# Shaping a nanobody against a Jeotgalibacillus protein

The target is an integron-associated effector binding protein domain-containing protein from Jeotgalibacillus: MSEKVQREFLFVGVMHEDTYDSLAEKVPLNAQNFMSRLDEIPAKMTAEAAFFEPAEEGKEKGTYFVGVLVEDKPEKLPDDMEFLTVNGLYGKTAGPITSISSLHQELAQWLKSRELSRDDDWIIECYHPAGDDEIVEIYLPVKD

The starting binder is a nanobody: EVQLVESGGGLVQAGGSLRLSCVASGIISIFNGMAWYRQPPGNERDWVATIVLSYTQYADSVKGRFTVSRDNAKNTLYLQMNSLEPEDTATYYCWDGGNKIWGQGTLVTVSS

Predicted structure:
Amino acid sequence: MSEKVQREFLFVGVMHEDTYDSLAEKVPLNAQNFMSRLDEIPAKMTAEAAFFEPAEEGKEKGTYFVGVLVEDKPEKLPDDMEFLTVNGLYGKTAGPITSISSLHQELAQWLKSRELSRDDDWIIECYHPAGDDEIVEIYLPVKD
Amino acid sequence: EVQLVESGGGLVQAGGSLRLSCVASGIISIFNGMAWYRQPPGNERDWVATIVLSYTQYADSVKGRFTVSRDNAKNTLYLQMNSLEPEDTATYYCWDGGNKIWGQGTLVTVSS
Repeated sequence: MSEKVQREFLFVGVMHEDTYDSLAEKVPLNAQNFMSRLDEIPAKMTAEAAFFEPAEEGKEKGTYFVGVLVEDKPEKLPDDMEFLTVNGLYGKTAGPITSISSLHQELAQWLKSRELSRDDDWIIECYHPAGDDEIVEIYLPVKD
Repeated sequence: EVQLVESGGGLVQAGGSLRLSCVASGIISIFNGMAWYRQPPGNERDWVATIVLSYTQYADSVKGRFTVSRDNAKNTLYLQMNSLEPEDTATYYCWDGGNKIWGQGTLVTVSS
């Protein structure tokens, strides 16, 4: 079910910039590398996360972030990791990760039906490990 | 290991539509990126579209006409191609970026 929410996120992760045609290879590599280093983060983690900068016509590279949602700011981090606070107004939906494409379509249609405008900020996905199925939450930045 | 099989190619008139499928034979991580490429006759293979999780991006030449999507439960990648033009004639290849594996390709011919 889709809804409009104001939310603050606390993330720890790594920012990347890669060409759009290389993302299919680079994103999984970078995610795997990051996930092998979770014991280096002195904070309680509640979800895996990824952000993607909205693509712009004529650009060859996109910026994205791979990380985890944390409960509190860690006191220390490795030099190549960063802590981010992200706060915004979003259209939100959630569901099984196996339905992620239809969830995005549902959310996009919901925004249109509510006449909410997309913001030019990051698209946020949070992945919650559940015993059987993984749940994804999708946050699309919107303007009020 | 993982194998990719494309299907759905064929002959179509300009302005028409086709939907390509790419079925993977193995377990694919949710972070695994997938892409479509195409090789026009006598030319090099060109990037068409990428999907990673729910993030999608397209080559400028196909934006607005092509849609990449993914059904993780079926290990299947799709390419919906609308408003086809003769310049879209090519062999279309599925690419698994995580495993670095190509499919064998499916031919799309767009006649005027």

The site spans helices and strands. The binder's CDR2 lies against target Leu23, Phe52 and Tyr127, its CDR1 reaches target Ile97, and its framework meets target Tyr20 and Asp21. Numbering is sequential along each chain, not by antibody convention.

All structures and binding changes here are computed, not measured in a laboratory. Each mutant makes swaps in the reference, the best binder so far, and is compared with it.

## 1. Positions 53 and 98

Up, down or flat: where does binding go with methionine in place of Leu53 and leucine in place of Gly98?

Prediction: Sharply up; this becomes the reference.

Met53 keeps target Tyr127 and adds Ala50, while Leu98 rests on target Pro28, which glycine only grazed. Together, these nonpolar contacts may outweigh a lost backbone hydrogen bond to target Ala24.

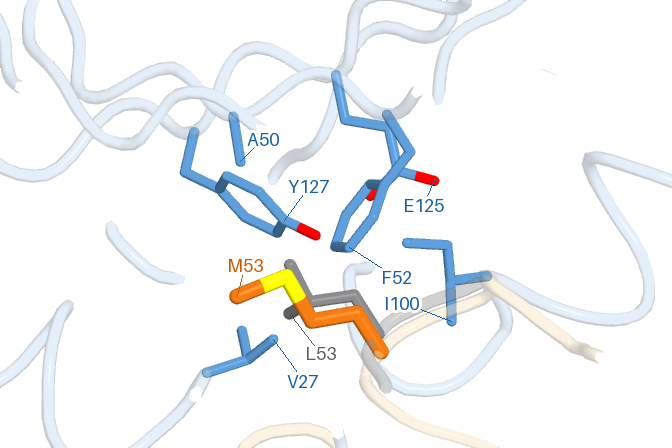
Methionine (orange) in place of Leu53 (gray), with target Ala50 and Tyr127 (blue). Dashes in these pictures mark polar contacts in a single prediction; the text counts only contacts that most of the models share.

## 2. Positions 53 and 56

Is binding better or worse with tyrosine in place of Met53 and isoleucine in place of Thr56?

Prediction: Better; both swaps carry forward.

The ring adds target Val27 and Phe52 and hydrogen-bonds to target Glu48. Neither residue at 56 makes lasting contact, so tyrosine seems the likelier contributor, though it is not isolated.

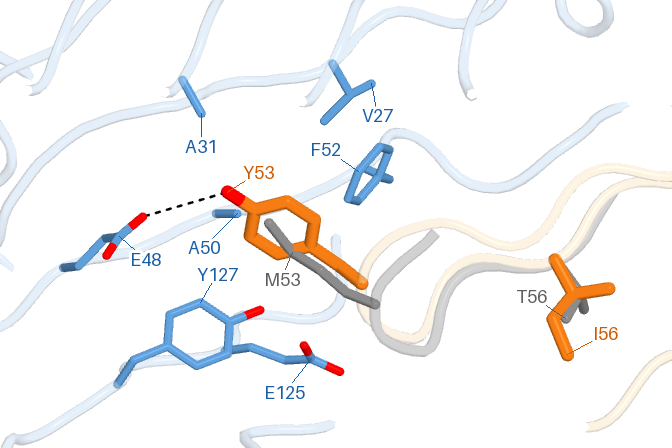
Tyrosine at 53 and isoleucine at 56, with target Val27, Glu48 and Phe52.

## 3. Positions 30 and 98

True or false: valine in place of Ile30, with methionine in place of Leu98, favors binding?

Prediction: False; binding weakens.

The shorter valine retains target Ile97 but loses Ile100 and Tyr127. Met98 keeps target Pro28 and extends to Gln32. Either swap could be responsible.

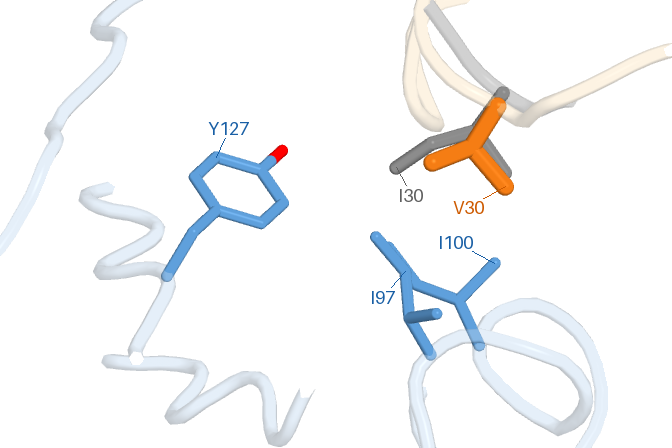
Valine in place of Ile30, with target Ile97, Ile100 and Tyr127.

## 4. Positions 31 and 55

Does binding rise, fall or hold with alanine in place of Phe31 and threonine in place of Tyr55?

Prediction: It falls steeply.

Alanine gives up target Ile97, Tyr127 and Glu134; threonine keeps target Phe52 but loses Leu23. Removing both rings probably leaves the interface underfilled.

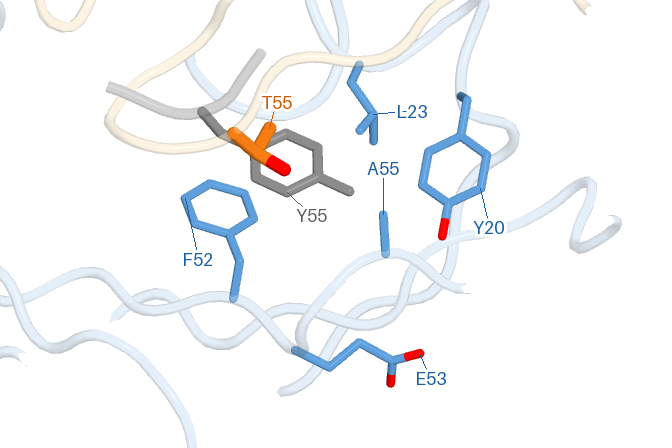
Threonine in place of Tyr55, with target Leu23 and Phe52.

## 5. Position 54

If you order leucine in place of Ser54, should you expect better or worse binding?

Prediction: Worse.

Serine hydrogen-bonds to target His104 and Glu125. Leucine bonds to them through its backbone and adds contact with target Ile100 and Ile138, but its oily bulk may suit this polar spot poorly.

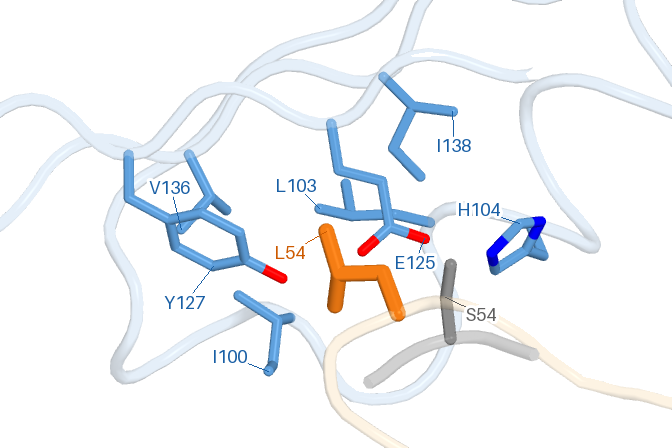
Leucine in place of Ser54, with target Ile100, His104 and Glu125.

## 6. Positions 31 and 50

True or false: valines in place of Phe31 and Thr50 help binding?

Prediction: False; binding drops.

Val31 loses the ring's contacts. Val50 still meets target Leu23 and Ala24 but lacks the hydroxyl to bond with target Tyr20's backbone. Both losses may matter.

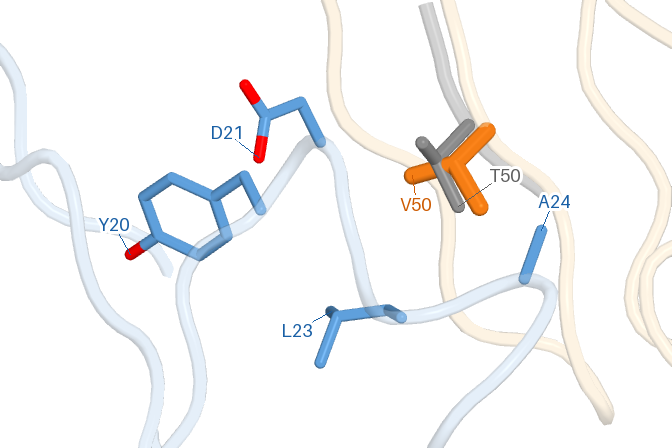
Valine in place of Thr50, with target Tyr20, Leu23 and Ala24.

## 7. Positions 57 and 95

Up, down or flat: what follows from aspartate in place of Gln57 and valine in place of Trp95?

Prediction: Far down.

Gln57 lay against target Tyr20, while Trp95 only brushed target Ala24. The mutant cannot be placed reliably, so contacts cannot explain the drop.

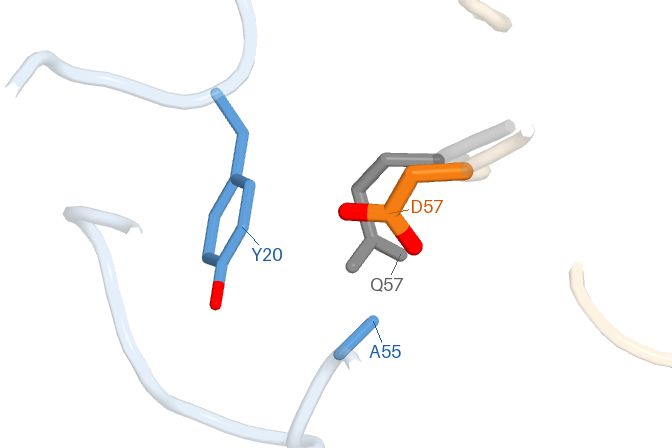
Aspartate in place of Gln57, with target Tyr20 and Ala55.

## 8. Position 55

Does the nanobody bind better or worse with valine in place of Tyr55?

Prediction: Much worse.

This swap alone leaves the binding arrangement uncertain. A short, branched side chain presumably cannot span target Leu23 and Phe52 as tyrosine does.

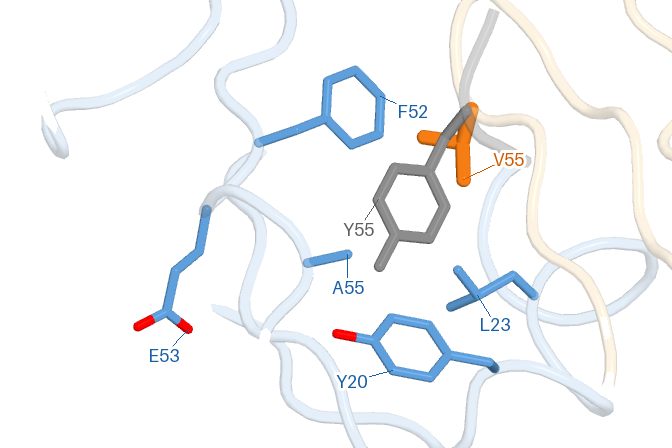
Valine in place of Tyr55, with target Leu23 and Phe52.

## 9. Positions 30, 31 and 57

True or false: binding benefits from tyrosine in place of Ile30, glycine in place of Phe31 and methionine in place of Gln57?

Prediction: False; it suffers greatly.

Tyr30 and Met57 preserve their predecessors' contacts, and Tyr30 adds a hydrogen bond to target Glu125. Gly31 makes almost no contact, so the missing ring is the main suspect.

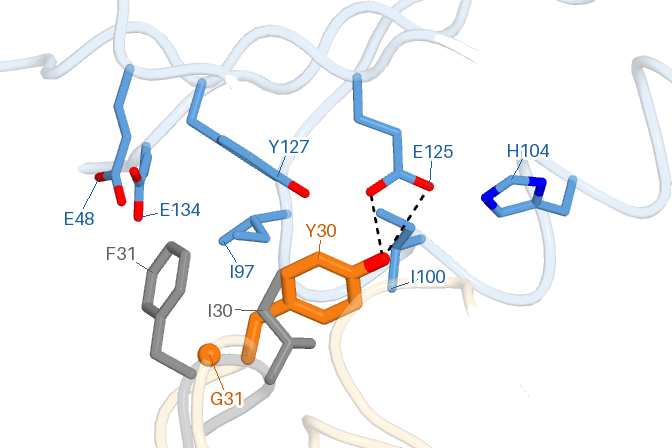
Tyrosine at 30 and glycine at 31, with target Ile97, Glu125 and Tyr127.

## 10. Position 54

Up, down or flat: how does glycine in place of Ser54 move binding?

Prediction: Up; this becomes the reference.

Serine's side-chain bonds to target His104 and Glu125 give way to a backbone bond to Glu125. Given leucine's result too, this spot seems to prefer minimal bulk.

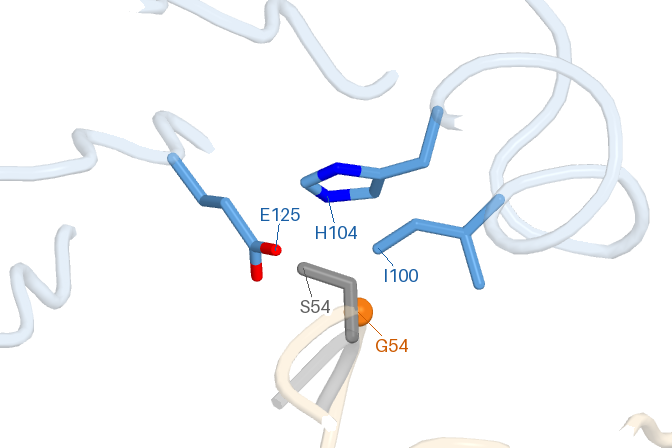
Glycine in place of Ser54, with target His104 and Glu125.

## 11. Position 31

Would ordering tyrosine in place of Phe31 buy better or worse binding?

Prediction: Neither; it is about the same, and phenylalanine stays.

Tyrosine keeps target Ile97 and gains a hydrogen bond to Glu134 but loses Tyr127, perhaps an even trade.

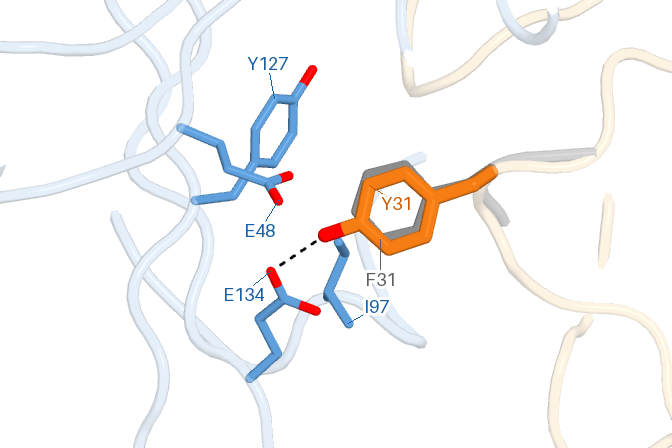
Tyrosine in place of Phe31, with target Ile97, Tyr127 and Glu134.

## 12. Positions 50, 52 and 54

True or false: phenylalanines in place of Thr50 and Val52, with asparagine in place of Gly54, favor binding?

Prediction: False; they strongly disfavor it.

The smaller originals sit against target Leu23, Ala24, Val27 and Glu125. Crowding is plausible, but no dependable model of the complex emerges to show it.

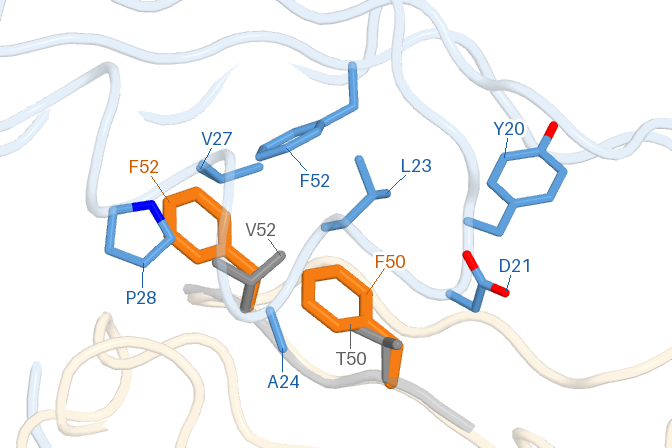
Phenylalanines at 50 and 52, overlaid on the reference pose, with target Leu23, Ala24 and Val27.

## 13. Positions 53 and 55

Does binding go up, down or nowhere with lysine in place of Tyr53 and leucine in place of Tyr55?

Prediction: Down.

Both keep their packing partners, including target Phe52, and lysine adds a salt bridge to target Glu48. The contacts leave this decline unexplained.

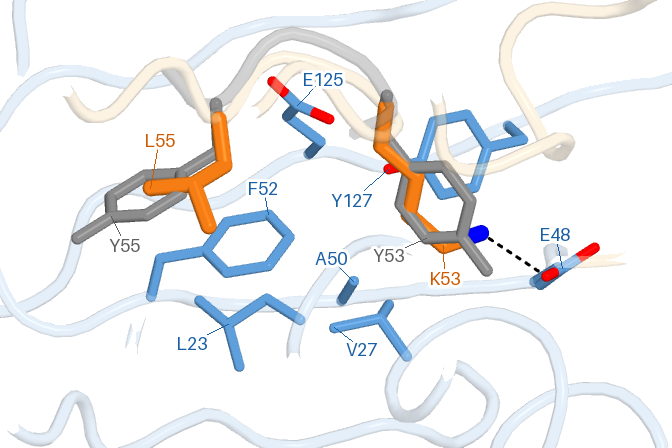
Lysine at 53 and leucine at 55, with target Leu23, Glu48 and Phe52.

## 14. Positions 53, 57 and 98

Is binding better or worse with methionine in place of Tyr53, tryptophan in place of Gln57 and threonine in place of Leu98?

Prediction: Better; all three enter the reference.

Met53 retains only target Tyr127, and Thr98 stays on target Pro28. The broad Trp57 ring covers target Leu23 and Phe52 as well as Tyr20. Binder Tyr55 leaves target Leu23 and hydrogen-bonds to the backbones of target Ala50 and Ile123. This rearrangement may explain the gain, though no swap is isolated.

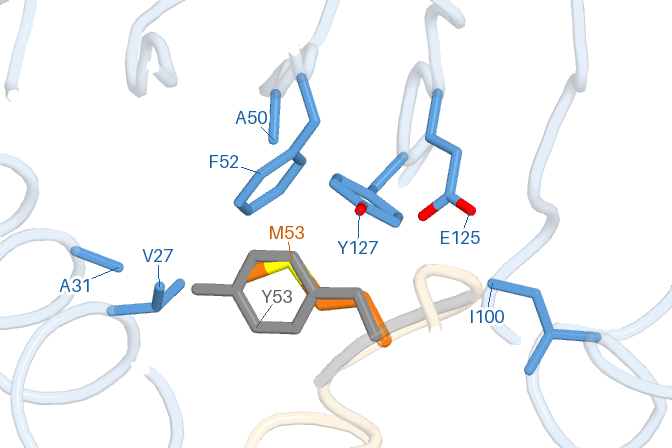
Methionine in place of Tyr53, with target Ala50, Phe52 and Tyr127.

## 15. Positions 31 and 98

True or false: tyrosines in place of binder Phe31 and Thr98 strengthen binding?

Prediction: False; they weaken it.

Both exchange packing for hydrogen bonds, to target Glu134 and Gln32 respectively. Since Tyr31 was neutral in an earlier reference, suspicion leans toward Tyr98.

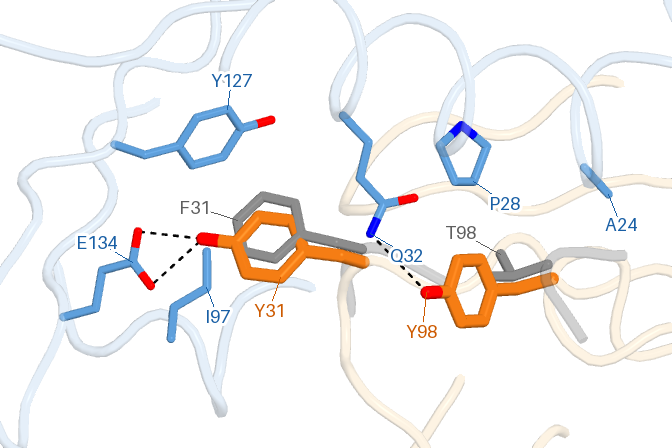
Tyrosines at 31 and 98, with target Pro28, Gln32 and Glu134.

## 16. Position 98

Up, down or flat: what does arginine in place of binder Thr98 do to binding?

Prediction: Steeply down.

Threonine rests on target Pro28, whereas arginine only skims target Ala24, Pro28 and Gln32. A long, charged side chain seems ill suited to this small, largely nonpolar patch.

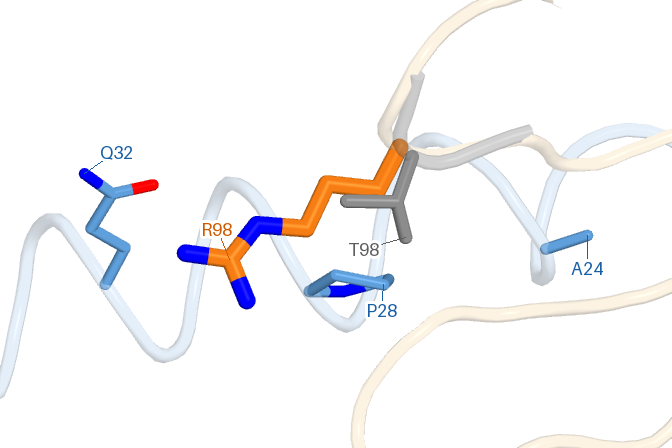
Arginine in place of binder Thr98, with target Ala24, Pro28 and Gln32.

## 17. Positions 33, 55 and 97

Would you expect better or worse binding from glutamine in place of Gly33, phenylalanine in place of Tyr55 and serine in place of Gly97?

Prediction: Far worse.

Phenylalanine lacks the hydroxyl that bonds to the target's backbone, and the other swaps add bulk near target Ala24. With no trustworthy pose, both explanations remain tentative.

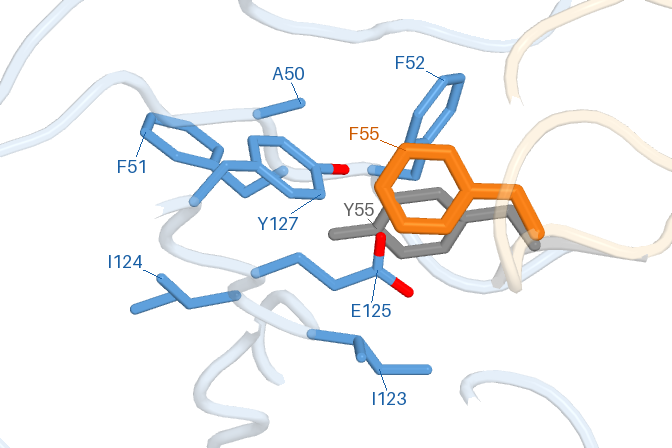
Phenylalanine in place of Tyr55, overlaid on the reference pose, with target Ala50, Phe52 and Ile123.

## What does this target want?

The best design is mutant 14, predicted to bind far better than the start: EVQLVESGGGLVQAGGSLRLSCVASGIISIFNGMAWYRQPPGNERDWVATIVMGYIWYADSVKGRFTVSRDNAKNTLYLQMNSLEPEDTATYYCWDGTNKIWGQGTLVTVSS

It differs from the start by Met53, Gly54, Ile56, Trp57 and Thr98, and its interface is modelled with confidence.

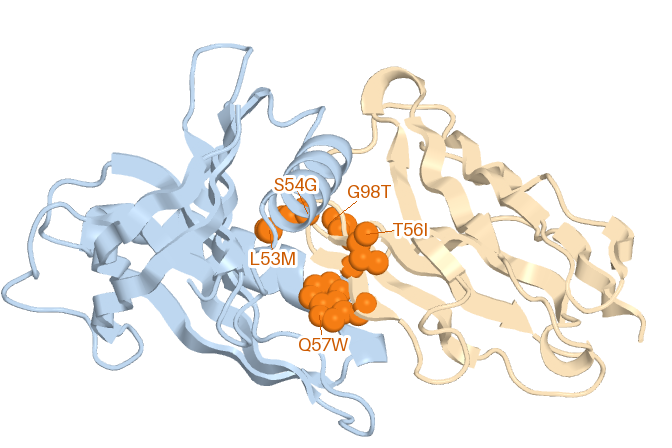
The final complex, with the target pale blue, the binder pale orange and changed side chains as orange spheres.

The predictions favor an interface centered on CDR2: methionine or tyrosine at 53 against target Tyr127, glycine at 54 offering its backbone to target Glu125, and tyrosine at 55 lying on target Phe52 while bonding to the strand backbones. Tryptophan at 57 appears to suit target Tyr20 and Leu23, though it arrives with other swaps.

Around that center, they favor isoleucine at 30 and an aromatic ring at 31 against target Ile97, with threonine or leucine at 98 on target Pro28. The binder's Tyr37 and Trp47 still meet target Asp21, and its Lys100 pairs with target Glu25, but none of these is varied.

The predictions argue against leucine at 54, valine at 55 and arginine at 98. Less directly, through combined swaps, they discourage shrinking 30 or 31, otherwise replacing Tyr55, and enlarging 33, 50 or 52. An extra hydrogen bond or salt bridge does not guarantee better predicted binding.